# Substitutions in a minibinder against the protease Prp

The target was the ribosomal processing cysteine protease Prp from Bacillota.

Target sequence: MISVTFFRKENEIDEITVSGHAGYADQGEDIICAAVSVLTISILNGLTEIVGRKDLCEVVKDGYTNFTVPKSSSELQNIKTETLLATYQLGIQGIKEAYGDYLKINEVKK

Starting binder sequence: MTKKEFMEIAAKIALDALDEQIDEYAKKNPDNKEIKEIAELIKEFFAIEAKKAEEEFIKEAEEE

All structures and effects on binding described here were predicted by computation, and none was measured.

## F6M and L18A

F6M and L18A together were predicted to impair binding, so the starting design remained the parent sequence. In the binder's first helix, F6 had rested against target D30, I31 and A34, and L18 against target T87, L90 and G91. The variant could not be placed reliably on the target. Lost hydrophobic bulk was a plausible cause, though the two substitutions could not be separated.

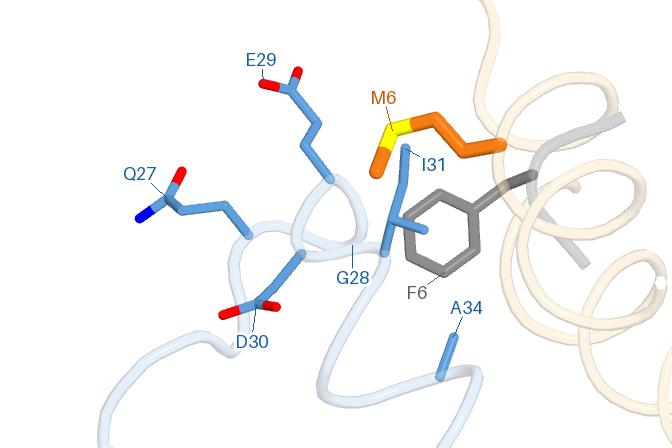
F6M near target D30, I31 and A34, with the old side chain in gray, the new one in orange and target residues in blue. Only one of the repeated predictions is pictured each time, with dashes for its possible hydrogen bonds; the description keeps to bonds found in a majority of the models.

## F46H

Set against the F46H design, the parent sequence was predicted to remain the better binder. F46, in the binder's second helix, had lain against target S42 and T87, and with histidine no dependable binding mode emerged. The smaller, more polar ring was presumably harder to bury there.

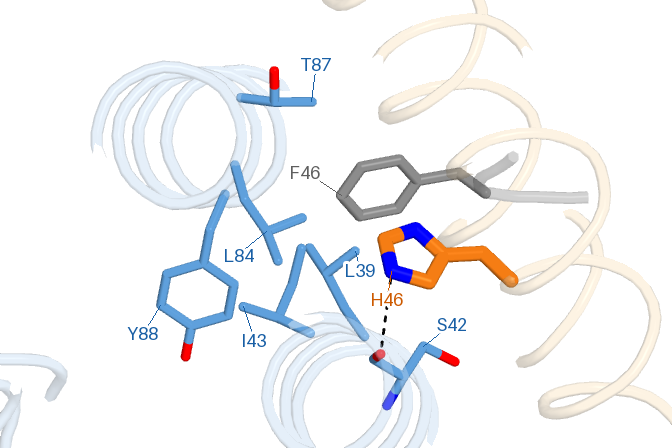
F46H beside target S42, I43 and T87.

## I13M and L18K

The design with I13M and L18K was modelled as a worse binder and was set aside. Binder I13 had met target I31, I32, A35 and Y99, a largely nonpolar group. The new complex was too uncertain to interpret. Putting a charge where binder L18 had covered target L90 and G91 may have been costly, but methionine could also have contributed.

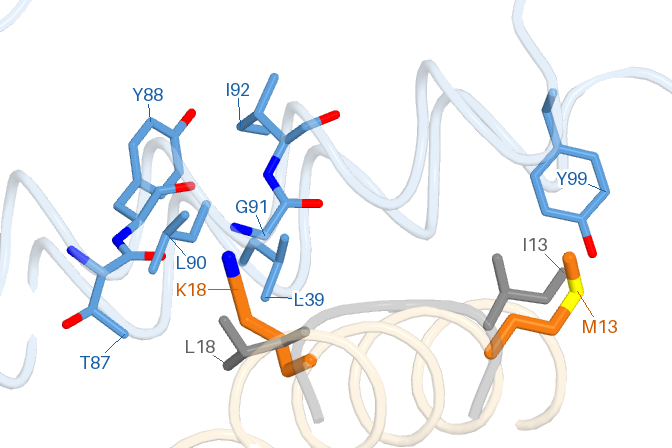
I13M and L18K laid onto the earlier design's pose, near target T87, L90, G91 and Y99.

## A14D and F46L

After A14D and F46L, predicted binding was reduced, and neither was kept. Binder A14 had fitted against target A35, V38 and L39, a poor setting for a carboxylate, while leucine removed the aromatic ring beside target S42 and T87. Either could explain why the variant had no well-defined position on the target.

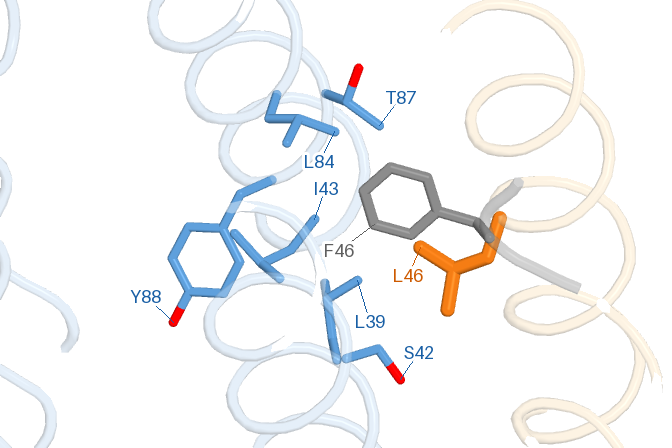
F46L among target S42, I43, L84 and T87.

## E49T

Bearing E49T, the binder was expected to hold the target less strongly, and the parent sequence stood. Binder E49, in the second helix, had touched target S42 and lain near the like charge of target E49. Removing that repulsion might have seemed helpful, yet the variant gave no reliable complex. The old contacts did not explain the loss.

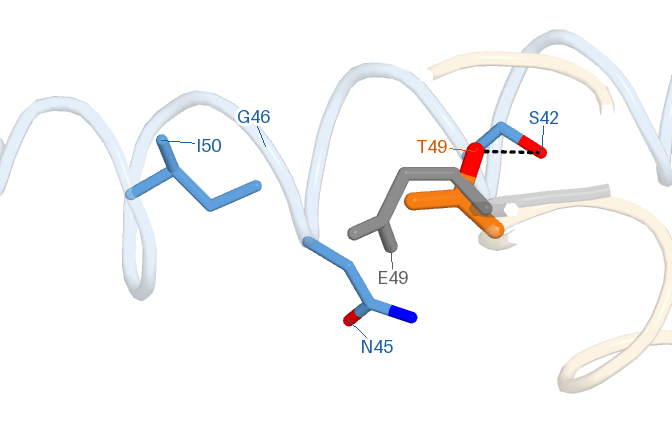
E49T facing target S42, N45 and G46.

## Q21G

Compared with the parent sequence, Q21G produced far tighter predicted binding, and this design became the new parent. In the first helix, binder Q21 had leaned on target L90 and G94 and formed a hydrogen bond to target E97. Glycine only grazed target T87, L90 and G91, and the binder shifted.

Binder M1 now reached target I31, binder I13 exchanged target I31 and I32 for I95, and binder A17 met target G91, while binder A11 left target V38. The glutamine may have propped the helix away from a better fit, at a cost exceeding the value of its hydrogen bond.

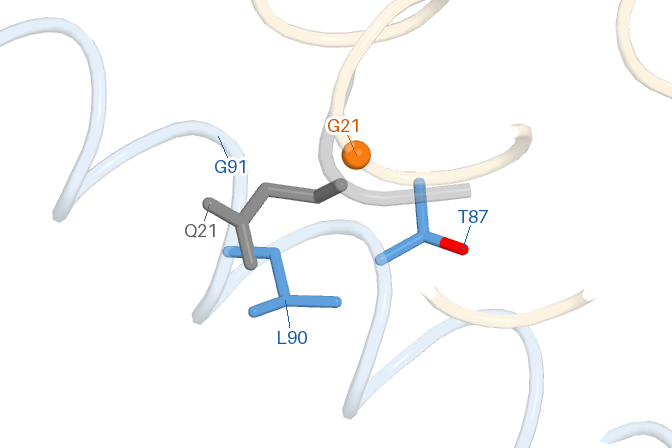
Q21G near target T87, L90 and G91, with the old binder laid onto the new pose.

## I9R and I35M

I9R with I35M was predicted to impair binding severely, and the pair was dropped. Both isoleucines had been marginal to the interface. Binder R9 lay more fully against target I31, while M35, in the second helix, only brushed target T83, A86 and T87. Contacts moved elsewhere too, with binder I13 returning from target I95 to I31 and binder A10 leaving target A35. This suggested that the earlier shift had been partly undone.

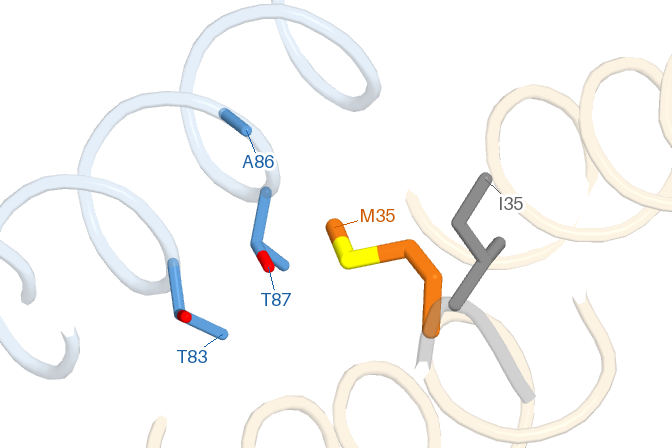
I35M near target T83, A86 and T87, with the old binder laid onto the new pose.

## I42L and E49D

With I42L and E49D, the design roughly matched the parent sequence in predicted binding and did not replace it. Leucine at binder position 42 kept target L84 and added target I50. Aspartate withdrew from target S42 and N45, losing the hydrogen bond that binder E49 made to N45. Either both changes were mild, or one offset the other.

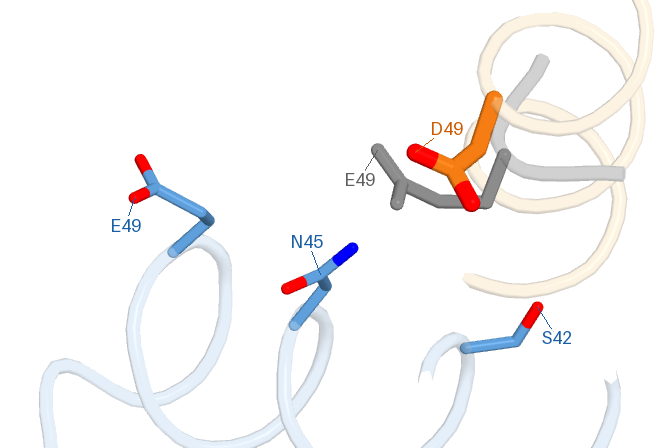
Binder E49D opposite target S42, N45 and E49.

## I22T and E34F

I22T and E34F gave what was expected to be a poorer binder, and were not retained. Threonine loosened the contact of binder I22 with target T87. Phenylalanine, early in the second helix, spread over target L76, I79 and K80, where glutamate had met only L76. Binder N32 gained a hydrogen bond to target T83, but binder L18 lost target I43 and binder F45 lost target N45. Gains at the edge apparently did not repay losses nearer the center.

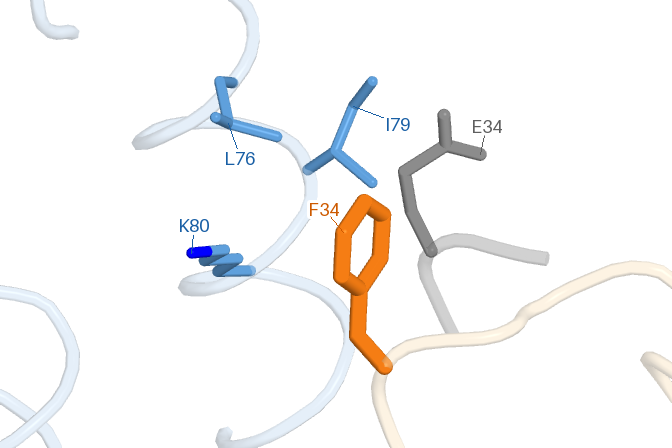
E34F alongside target L76, I79 and K80.

## A14M and A53V

Following A14M and A53V, computed binding fell sharply, leaving the parent sequence in place. Binder residue 53 touched target V38 as either alanine or valine. Methionine at position 14 kept target V38 and L39 but lost A35, and binder L18 parted from target I43. The longer side chain may have wedged closely apposed helices apart, although a cost from valine could not be excluded.

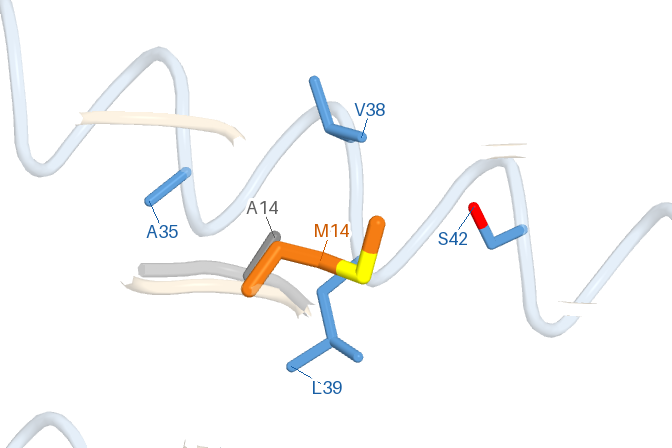
A14M against target A35, V38 and L39.

## A14Y and A17D

Carrying A14Y and A17D, the binder was predicted to bind much less strongly, and both were discarded. Binder A14 had sat against target A35, V38 and L39, and A17 against target G91 and I95. No trustworthy arrangement was found for the variant. These close, nonpolar sites probably had little room for tyrosine or little means of compensating a buried charge.

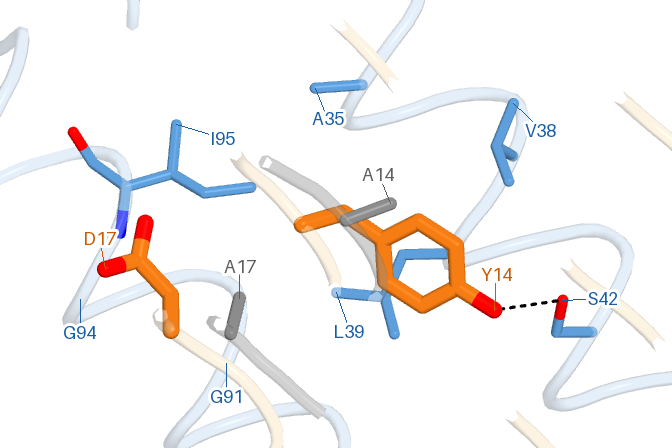
A14Y and A17D with target A35, V38, L39, G91 and I95.

## I22L and I38V

Relative to the parent sequence, I22L and I38V produced looser modelled binding and were not adopted. Binder residue 22 still met target T87. In the second helix, binder I38 had spanned target K80, T83 and L84, whereas the shorter valine no longer reached L84. That lost hydrophobic contact was a likely contributor, even though binder F46 now touched the same target leucine.

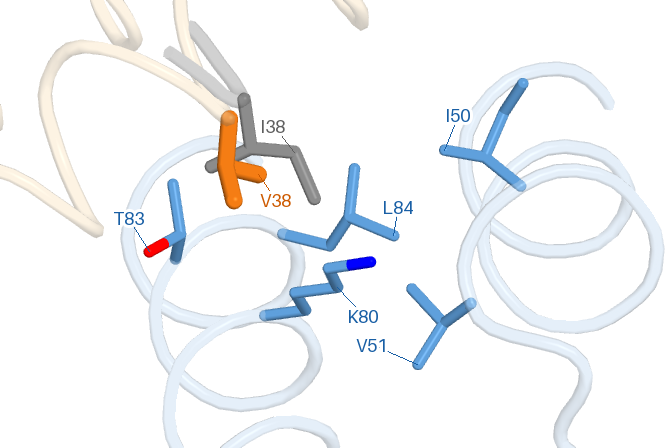
I38V near target K80, T83 and L84.

## I35V and I38L

I35V and I38L were predicted to improve binding, and both entered the parent sequence. Binder residue 35 remained at the fringe of target I79 and T83, and L38 retained target K80, T83 and L84. Elsewhere, binder L41 lost target I50. Leucine's shape may have suited the site better, but the contacts neither explained the gain nor assigned it to one substitution.

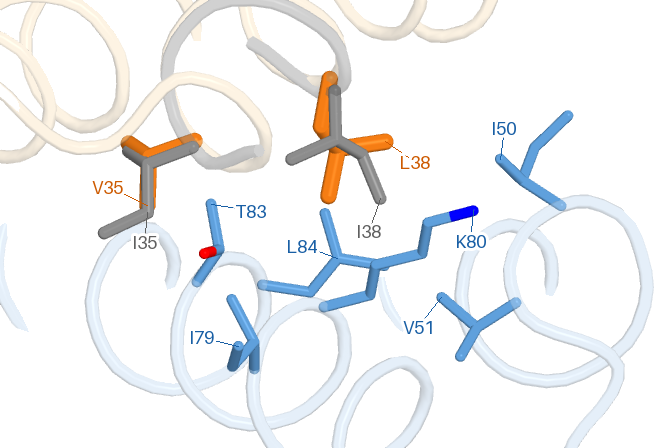
I35V and I38L beside target I79, K80, T83 and L84.

## E49T in the revised sequence

When E49T was tried again, the parent sequence was predicted to be the better binder and was kept. Threonine still touched target S42 and N45 but made no hydrogen bond to N45. Aspartate had also lacked that bond, without a net penalty when paired with I42L, so the acidic group itself may have mattered, despite the nearby target E49.

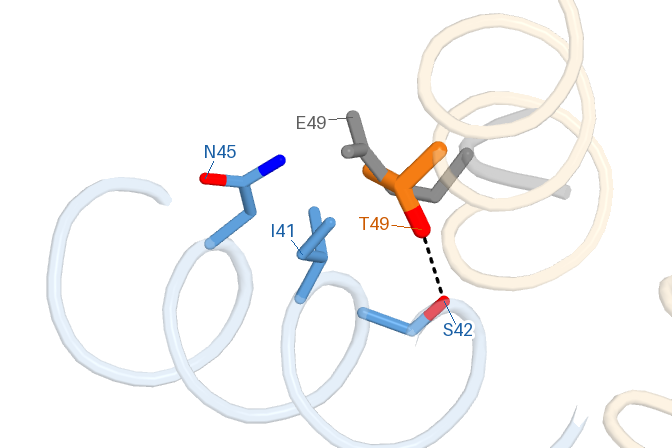
E49T next to target I41, S42 and N45.

## F6M and E56D

The design with F6M and E56D was modelled as a better binder, and it became the parent sequence. Binder M6 kept target D30 and I31 and exchanged target A34 for Q27, while residue 56 had no consistent target contact in either form. Binder A10 gained target I31 and binder F57 gained target V38, although binder M1, I22 and F46 gave up some contact. Flexible methionine may have let this end of the binder settle, but its effect was not isolated. The result also cast suspicion on L18A in the first design.

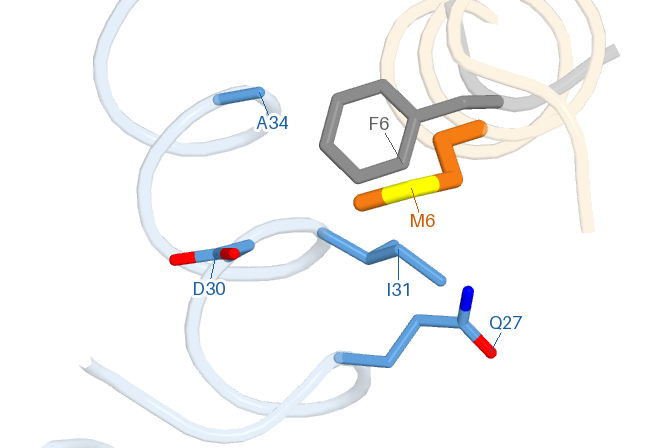
F6M near target Q27, D30, I31 and A34.

## L18A and E49T

After L18A and E49T, binding was predicted to decline, and the pair was rejected. Binder L18 had reached target L39 and I43, whereas alanine only skimmed target L39 and T87. Binder T49 contacted target I41, S42 and N45, again without the hydrogen bond. A new hydrogen bond from binder Y25 to target E82 evidently did not compensate. Because E49T was unfavorable alone, the share due to the shortened residue 18 remained uncertain.

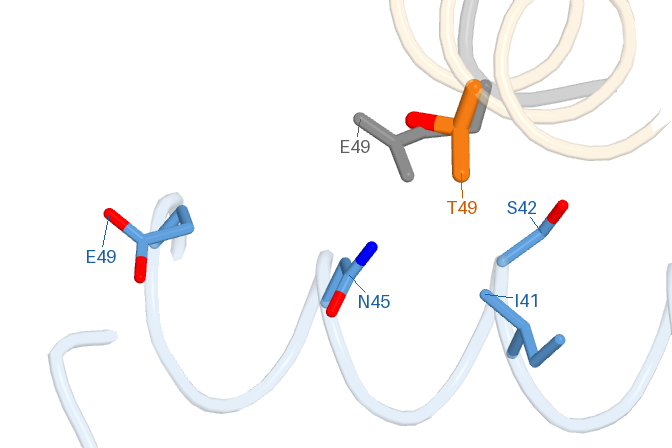
Binder E49T with target I41, S42, N45 and E49.

## F45Y and E49L

Bearing F45Y and E49L, the binder was expected to bind far less strongly, so the parent sequence was unchanged. Binder F45 had covered target N45, G46, E49 and I50, of which tyrosine kept only N45 and I50. Binder L49 retained target S42 but lost N45 and its hydrogen bond. Further along the helix, binder A53 and F57 left target V38. The added hydroxyl, the missing carboxylate or both may have unseated the second helix.

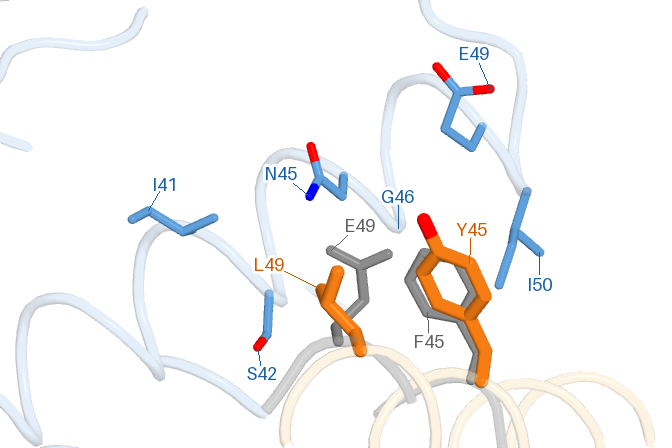
F45Y and E49L facing target S42, N45, G46 and I50.

## I9W and F45E

Against the parent sequence, I9W and F45E produced much looser predicted binding, and neither was carried forward. Tryptophan increased contact with target I31, but binder E45 kept only target I50 from the patch that phenylalanine had covered. Binder L38 also lost target L84, and binder F46 lost target T87. Replacing a ring with a negative charge near target E49 seemed the likelier cause, though it was not tested alone.

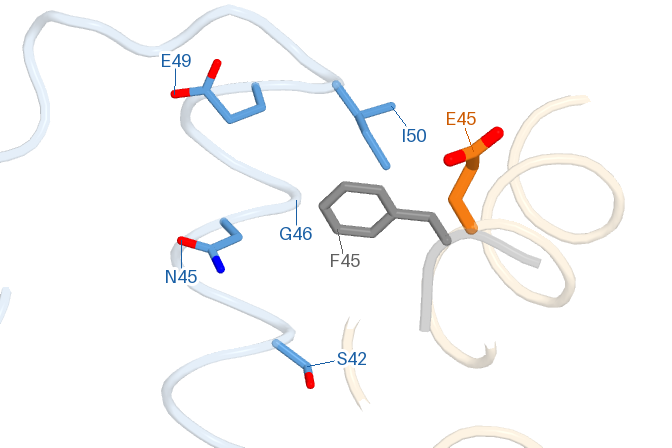
F45E near target N45, G46, E49 and I50.

## E24D and F45L

E24D and F45L were predicted to weaken binding greatly, and were not kept. Binder residue 24 touched target L90 with either acid. Leucine at position 45 held target N45 and I50 but lost G46 and E49, as tyrosine and glutamate had. Hydrophobicity alone thus appeared insufficient, and a flat phenyl ring may have best fitted the surface left open by target G46. Every change to binder F45, however, came with a second substitution.

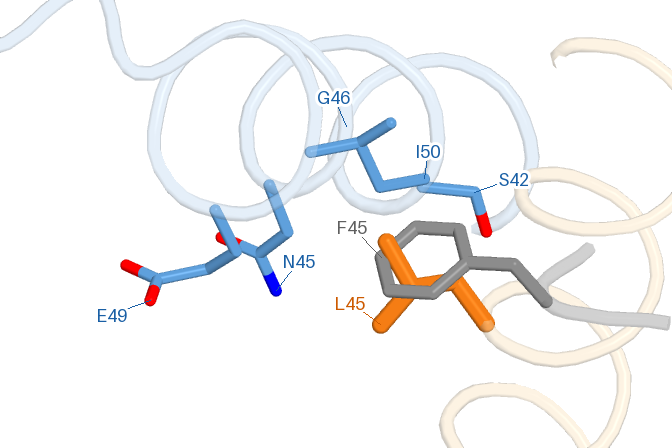
F45L beside target N45, G46, E49 and I50.

## The resulting binder and the target's preferences

The best design combined F6M, Q21G, I35V, I38L and E56D. Its interface was modelled with confidence, and it was predicted to bind far better than the starting design.

Final binder sequence: MTKKEMMEIAAKIALDALDEGIDEYAKKNPDNKEVKELAELIKEFFAIEAKKAEEDFIKEAEEE

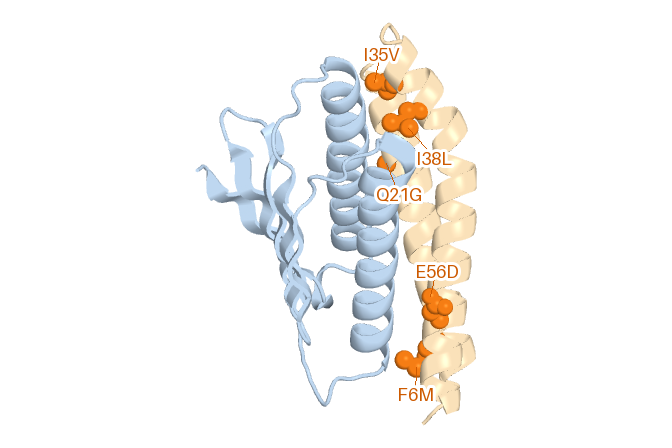
The whole final complex, with the target in pale blue, the binder in pale orange and side chains that differ from the start as orange spheres.

On the binder's first helix, the predictions favored small residues where the target came close: alanine at 14 against target A35, V38 and L39, alanine at 17 against target G91 and I95, and glycine at 21, the only gain traced to a single substitution. Larger nonpolar residues accompanied them, with binder M6 on target I31, binder I13 on target I95 and Y99, and binder L18 on target L39 and I43.

On the second helix, they favored leucine at 38 and isoleucine or leucine at 42, both reaching target L84. Phenylalanine was preferred at 45, over target G46 and I50, and at 46, against target I43 and T87. Position 49 did best with an acid, and glutamate there formed a hydrogen bond to target N45.

The predictions argued against bulk or charge at binder positions 14 and 17, shortening or charging L18, replacing either phenylalanine, and threonine at 49, although much of this evidence came from paired substitutions. Larger side chains at peripheral positions 9 and 34 added contacts, but appeared only in designs predicted to bind less well.